User: The target is an F-box associated domain-containing protein from Caenorhabditis: MRLDTITLTEQDLIQFLHKWISNEAYHNLETLSIYTEHRINIDLIRQAIEFEEYDPSHPEKRPADYRIDQSYVSSTPITLYLNQDFVEIKRITDGKRAFLALGPFDFDLLVHKD

The starting design is a 68-residue minibinder: ELFYFYETDDFIELEYEENSGKPFIFIRADSENSSRVKLKILSYLAYLEEKGLKYNIEIYIRLRRRRR

The two are predicted to dock like this:
Amino acid sequence: MRLDTITLTEQDLIQFLHKWISNEAYHNLETLSIYTEHRINIDLIRQAIEFEEYDPSHPEKRPADYRIDQSYVSSTPITLYLNQDFVEIKRITDGKRAFLALGPFDFDLLVHKD
Amino acid sequence: ELFYFYETDDFIELEYEENSGKPFIFIRADSENSSRVKLKILSYLAYLEEKGLKYNIEIYIRLRRRRR
């Protein structure tokens, strides 16, 4: 992330993703969720990374859901479904999988557990 | 043990729940002046990584408001 940015820009998010993918930083991150009133240009982010789309004809290729045990607003676990809203990325050093949802007002990275 | 941090220029809230065993970082900021917030977040992340602790981050960013 750039230190001089007053908002999270697309370049900040791209740098974050590149650092995670290269295992340069965020080694123990489980989840990152960003909710913003600032519109995100998701096409710029998609163009900057390699990812695998969800294949609905082969749902067995990824976990069906993702469990978040803790959030700021909820004391109960939250289950997210890893459907077409998520793309898959992999960390190049160890093949760790993560599921990325990109919306115009939200950004979610879910690192696969186990 | 809970870590609370408030800053009058930006809101940042860092929380570590000792009983849960996983640090949770909550950040609430507007877009006006986040450089000090970023430095404090980066320092805390470096600490968590050094301790081998897994963590979750949740960030809320609001547009600058000009209401009177």

Where do they meet?

Expert: The binder's fourth strand pairs with the target strand spanning T31 to T36. The binder's helix reaches the target loop at Y26 to N28, and its sheet meets another target loop at Q70 to Y72. All structures and outcomes here are computed predictions, with nothing measured.

User: With the start as the reference, the best design so far, does Y55->F + I57->V reduce binding?

Expert: Yes, it greatly reduces predicted binding. Both residues sit in the pairing strand, Y55 against target N28 and L29, and I57 against target L29 and L32. The substitutions remove just a hydroxyl and a methylene, yet the binder can no longer be placed reliably. This step cannot separate their effects.

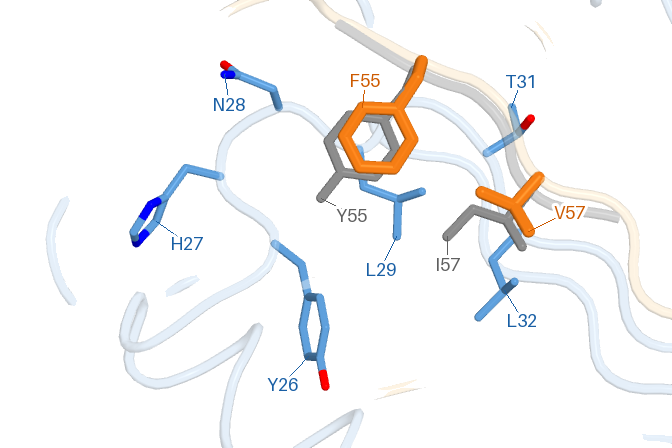
Y55->F + I57->V is shown by target N28, L29 and L32, with old side chains gray, new ones orange and target residues blue. Dashes in these pictures mark polar contacts in a single prediction; the text follows the consensus of the predictions, so the two can differ.

User: Does S34->L compromise binding relative to the reference?

Expert: No, it is a predicted improvement and is carried forward. Serine at this helix position only grazes target T7, whereas leucine rests against target L8. The larger nonpolar side chain probably helps by covering hydrophobic surface. The backbone of binder L53 also gains a hydrogen bond to target N28.

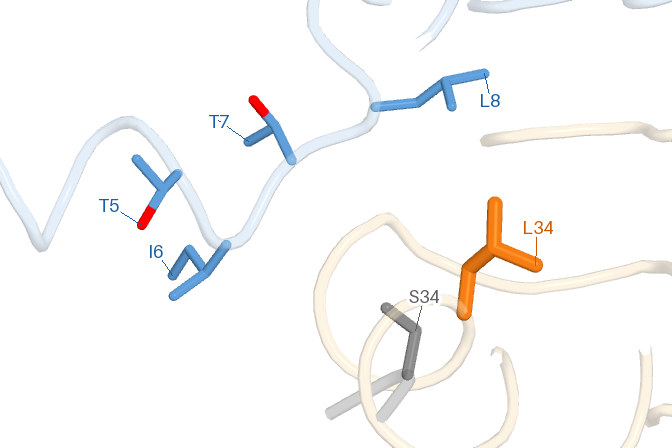
S34->L is shown beside target I6, T7 and L8.

User: Is I59->V + R64->Y better, worse or the same as the reference?

Expert: Worse, by prediction. In the pairing strand, valine keeps isoleucine's backbone hydrogen bonds to target S33 and Y35 and its contact with target I34. Binder loop position 64 has no lasting contact either way. Binder L53 loses its bond to target N28, but the contacts offer no clear cause.

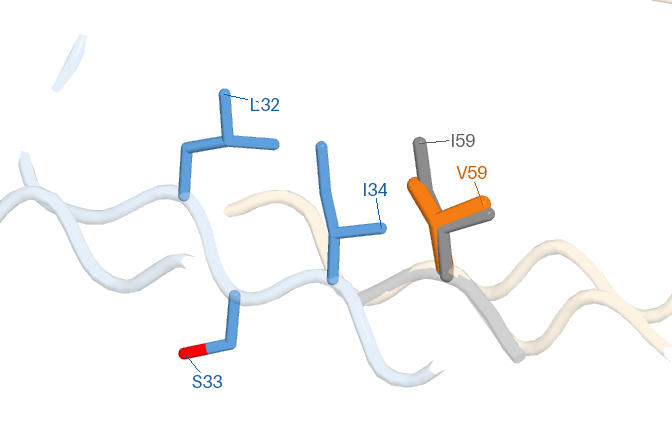
I59->V is shown with target L32, S33 and I34.

User: If the E13->Q + S20->P variant were made, would it lose grip?

Expert: No, its modelled grip stays about the same. E13, in the binder's second strand, hydrogen-bonds to target Y72, and its loop residue S20 brushes target Q70. Neither replacement keeps a stable contact, and binder L34 leaves target L8, so none of these interactions looks indispensable here.

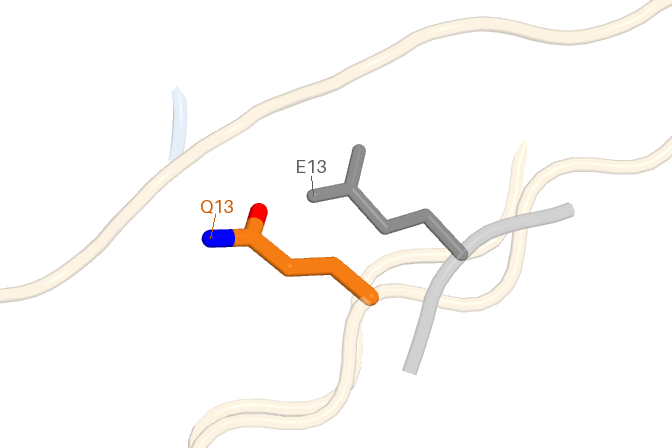
E13->Q is shown with the old binder laid onto the new pose and no target residue near enough to draw.

User: How does I57->V alone look for binding?

Expert: Unremarkable, with predicted binding about unchanged. Valine preserves the backbone pairing with target T31 and S33 and still touches target L32, though it no longer reaches L29. The bond from binder L53 to target N28 also goes. This tolerance points to Y55->F, or the combination, as the earlier problem, although the reference has since changed.

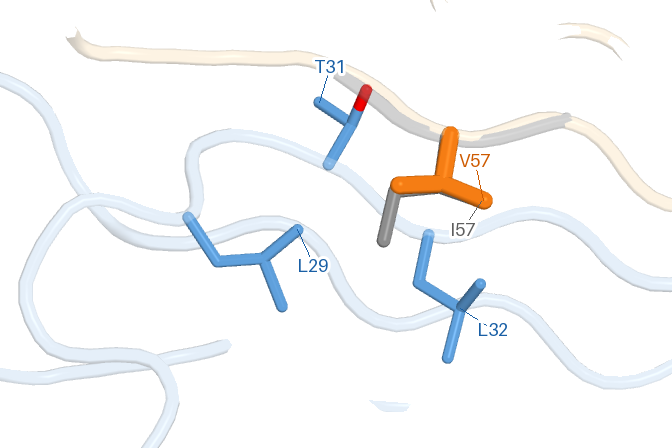
I57->V is shown against target L29, T31 and L32.

User: Does E15->I reduce binding?

Expert: No, computed binding holds. This second-strand glutamate only skims target Y72, and isoleucine finds no steady partner for its nonpolar surface. Binder F24 loses its contact with target Y72 at no evident cost.

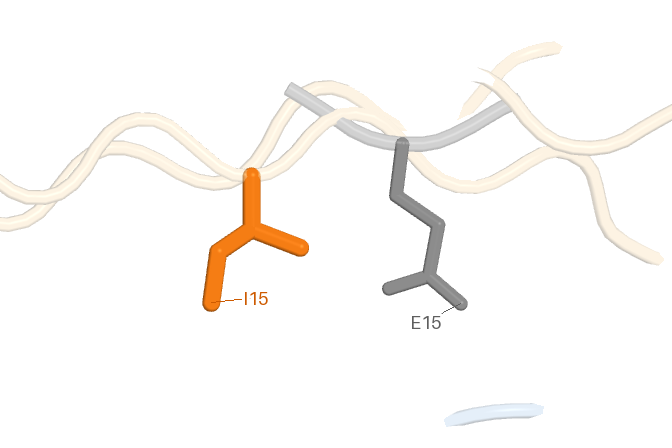
E15->I is shown with the old binder overlaid on the new pose and no target residue in drawing range.

User: Does V37->A + R62->H compromise binding?

Expert: No, the prediction improves, and both join S34->L in the reference. Binder helix position 37 has no lasting target contact before or after. In the pairing strand, R62 lies against target E37, while histidine only grazes target E37 and H38. Binder S31 gains a hydrogen bond to target H38, so the benefit may be an indirect adjustment of fit. Neither substitution can be credited alone.

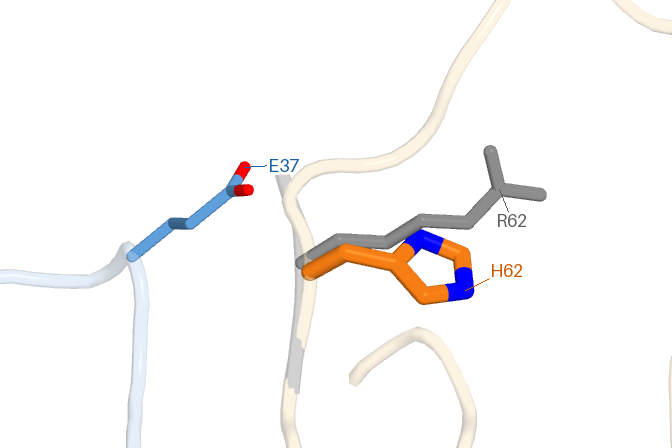
R62->H is shown next to target E37.

User: Is L42->E + K54->R better, worse or the same?

Expert: About the same in predicted binding, so the reference stands. In the helix, glutamate gives up most of leucine's contact with target Y26. In the following loop, arginine keeps lysine's contact with target E30 and adds a salt bridge to it, while binder K22 gains one with target D69. The charge pairs may offset the lost packing.

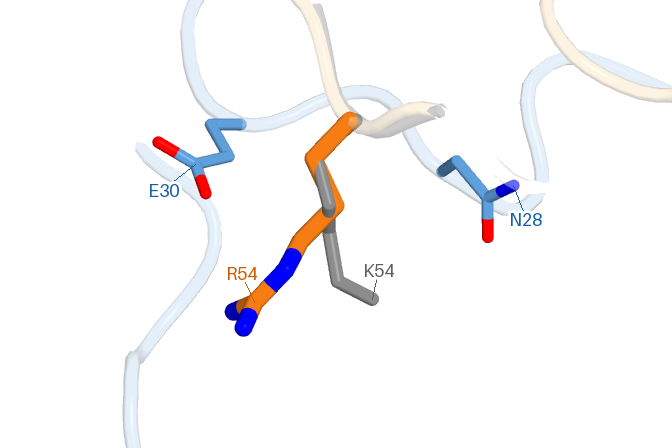
K54->R is shown with target N28 and E30.

User: Would an E17->I variant lose grip?

Expert: No, its expected grip is much the same. The loop glutamate has no stable contact in the reference, whereas isoleucine leans on target Y72, and binder Y60 gains contact with target E37. A nonpolar side chain suits an aromatic ring, but the added packing brings no clear gain.

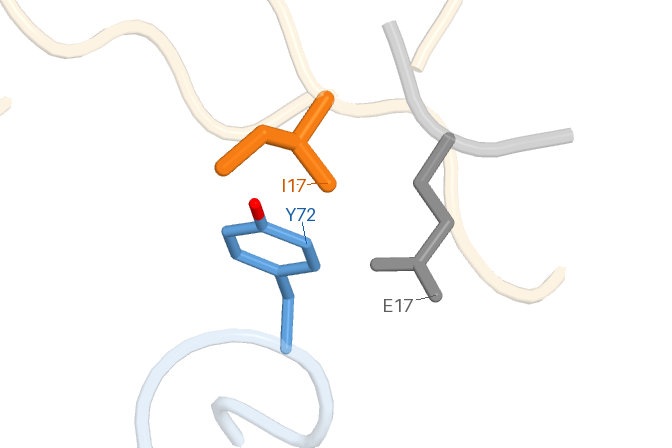
E17->I is shown near target Y72, with the old binder laid onto the new pose.

User: How does F24->H + R65->D look?

Expert: Unremarkable, with little change in modelled binding. In the third strand, histidine keeps phenylalanine's contact with target Y72, touches target S71 and hydrogen-bonds to the backbone of target Q70. A polar ring appears acceptable here. Binder loop position 65 has no steady partner with either charge, and binder K22 gains a salt bridge to target D69.

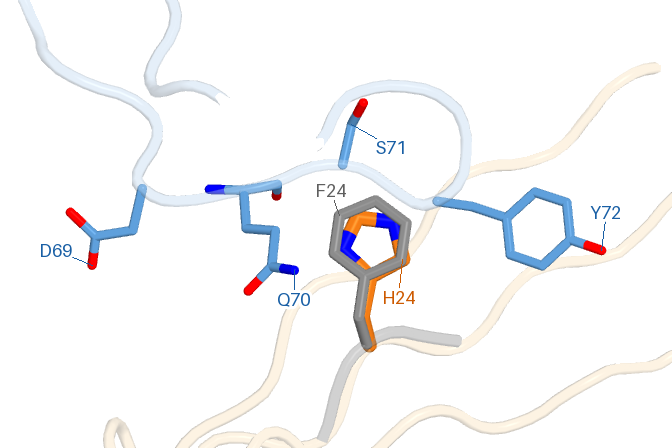
F24->H is shown beside target D69, Q70, S71 and Y72.

User: Does E13->I + I59->L reduce binding?

Expert: Yes, it reduces predicted binding. Binder position 13 has no stable contact in either design. At 59, leucine retains the strand pairing and target I34 but loses target L32. Elsewhere, binder L14 and N56 gain contacts, while binder K22 stops packing against target E30 and binder S31 loses its bond to target H38. Isoleucine's shape may fit best at 59, though neither leucine nor valine is tested alone.

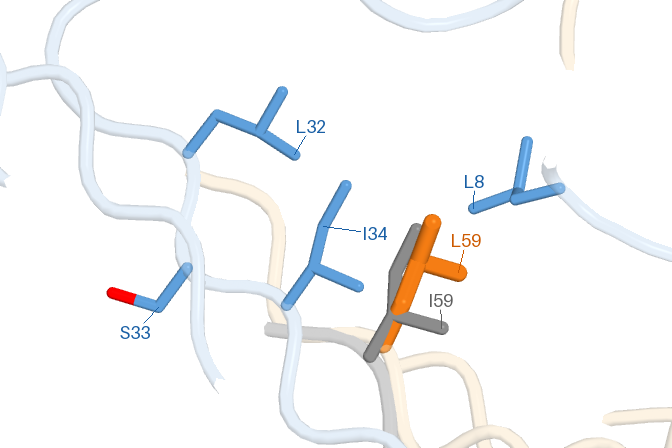
I59->L is shown among target L8, L32, S33 and I34.

User: Does E1->L + G52->A compromise binding?

Expert: Yes, it severely compromises predicted binding. E1, in the binder's first strand, has no lasting target contact, and G52, in the loop between helix and pairing strand, only brushes target N28. The variant has no dependable docked arrangement, which those sparse contacts do not explain.

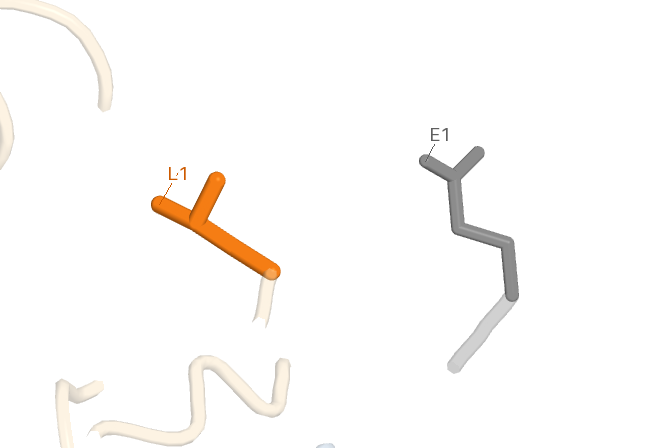
E1->L is shown with the variant laid onto the earlier design's pose and no target residue near enough to draw.

User: Is Y55->I + L63->R better, worse or the same?

Expert: Far worse, by prediction. Binder Y55 pairs its backbone with target N28 and E30 and nestles against N28 and L29. Just past the strand's other end, binder L63 lies against target E37 and H38 and bonds to E37 through its backbone. The variant cannot be placed with confidence. Losing the tyrosine is a plausible cause, as in the first step, but a charge replacing leucine could also matter.

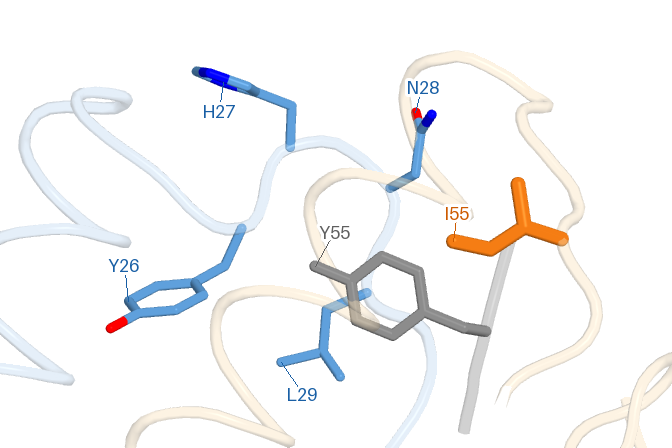
Y55->I is shown by target Y26 to L29, with the variant laid onto the earlier design's pose.

User: Would an E49->S variant lose grip?

Expert: Yes, its predicted grip loosens sharply. From the helix, E49 lies along target Y26, H27 and N28, hydrogen-bonding to the backbone of the latter two and to the N28 side chain. With serine, no reliable complex emerges. Short and uncharged, it probably cannot replace a carboxylate that accepts several hydrogen bonds from one loop.

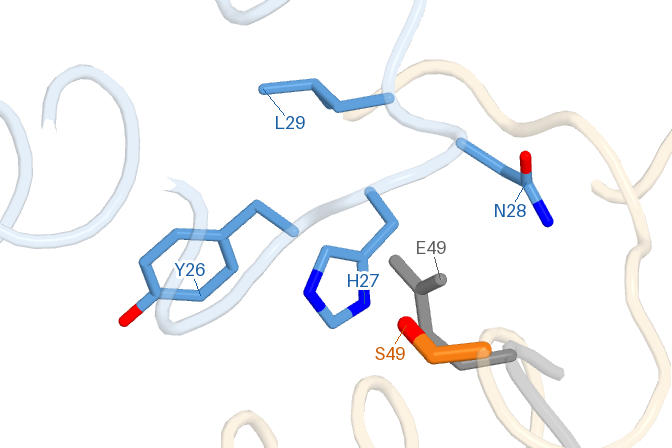
E49->S is shown with target Y26, H27, N28 and L29.

User: How does E17->Q look?

Expert: Unremarkable, with computed binding essentially unchanged. Glutamine hydrogen-bonds to target Q70, where the reference's glutamate has no steady contact. A bond from a loop may gain little over bonding to water, and this position seems similarly indifferent to isoleucine.

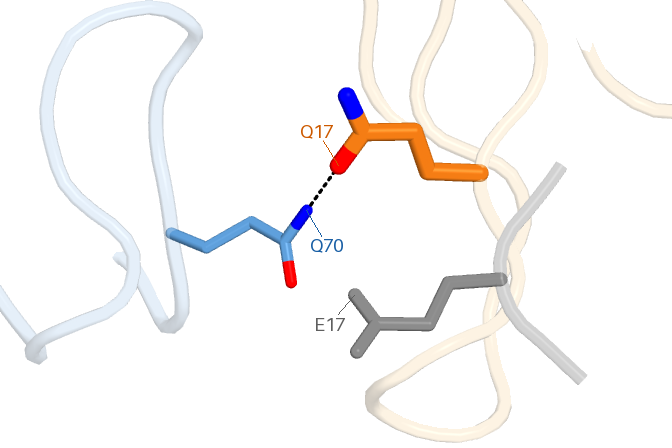
E17->Q is shown near target Q70, with the old binder overlaid on the new pose.

User: Does G52->A alone reduce binding?

Expert: Yes, predicted binding falls steeply. Glycine hardly touches target N28, yet adding a methyl group leaves no trustworthy placement, so this substitution suffices to account for the loss seen alongside E1->L. Glycine can adopt backbone angles unfavorable to other residues, and the turn into the pairing strand may need them.

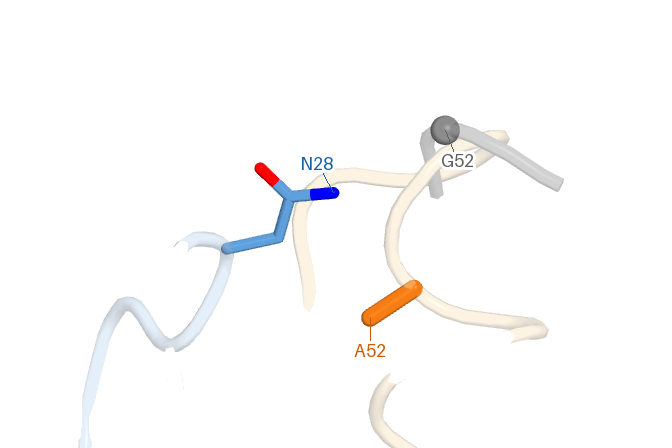
G52->A is shown near target N28, with the variant laid onto the earlier design's pose.

User: Does L48->F + E49->D compromise binding?

Expert: No, it is a predicted improvement, and both enter the reference. Helix position 48 only grazes target N28 with either side chain. Aspartate keeps the carboxylate that serine lacks, and its hydrogen bonds to the target backbone cover Y26 as well as H27 and N28. Binder F11 gains contact with target Y72 and binder K54 with target N28, while binder L53 loses its bond there. The shorter acid may fit the loop better, but its effect is not separated from the phenylalanine's.

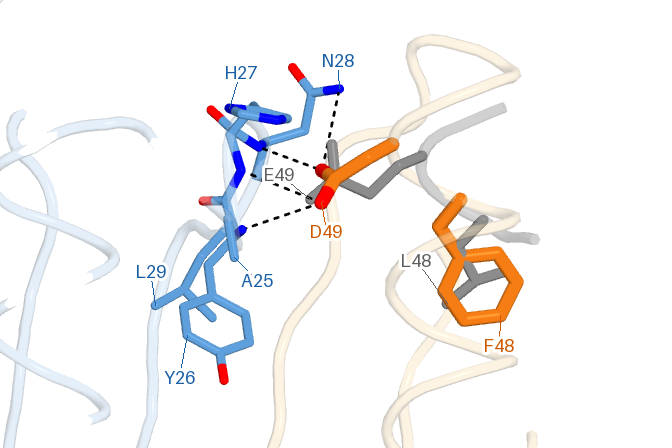
L48->F + E49->D is shown beside target A25 to L29.

User: Is S31->H + G52->T better, worse or the same?

Expert: Much worse in predicted binding. In the helix, histidine keeps serine's contact with target T7 and adds I6, but loses the hydrogen bond to target H38. Threonine, like glycine, only skims target N28. Binder E13 and L34 gain contacts, while binder F11, L42 and Y60 lose interactions with target Y72, Y26 and E37, respectively. Given G52->A, losing glycine is the likelier cause, though histidine may contribute.

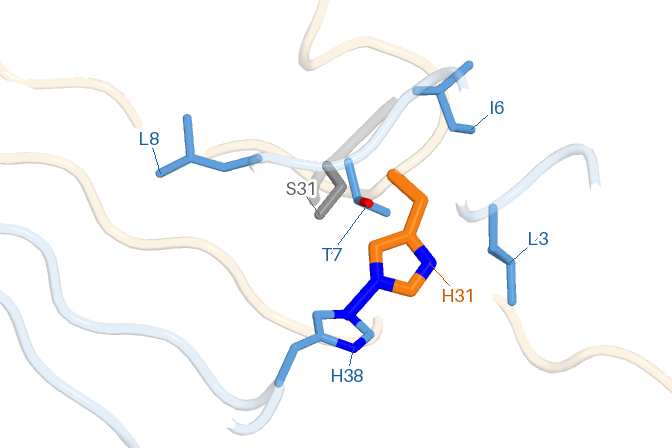
S31->H is shown with target I6, T7, L8 and H38.

User: Which design is best overall?

Expert: The one carrying S34->L + V37->A + L48->F + E49->D + R62->H, predicted to bind far better than the start: ELFYFYETDDFIELEYEENSGKPFIFIRADSENLSRAKLKILSYLAYFDEKGLKYNIEIYIHLRRRRR

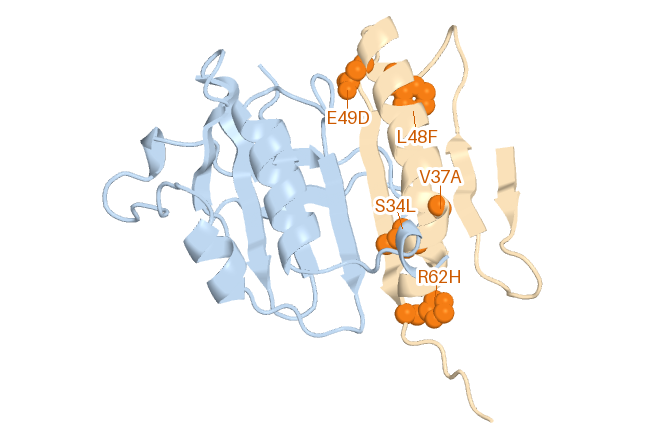
The whole final complex is shown with the target pale blue, the binder pale orange and side chains that differ from the start as orange spheres.

User: What does this target want from a binder?

Expert: The predictions favor a strand that pairs with the target backbone from N28 to E37 and lays hydrophobic side chains beside it. On the binder, that means tyrosine at 55, isoleucine or valine at 57, and isoleucine at 59 and 61, followed by leucine at 63. The preferences at 55, 59 and 63 rest on paired substitutions, and that at 61 on contacts alone.

They also favor a carboxylate at binder 49 facing the backbone of target Y26 to N28, best as aspartate alongside F48, with glycine at binder 52 and leucine at binder 34 near target L8. Binder A37 and H62 help as a pair, for unclear reasons. Aromatic binder residues 11, 24 and 26 meet target Y72, but extra contacts to that loop from binder 17 or 24 bring no clear gain.

The changes to avoid are replacing binder G52, removing the acid at 49 and, less certainly, altering Y55 or I59.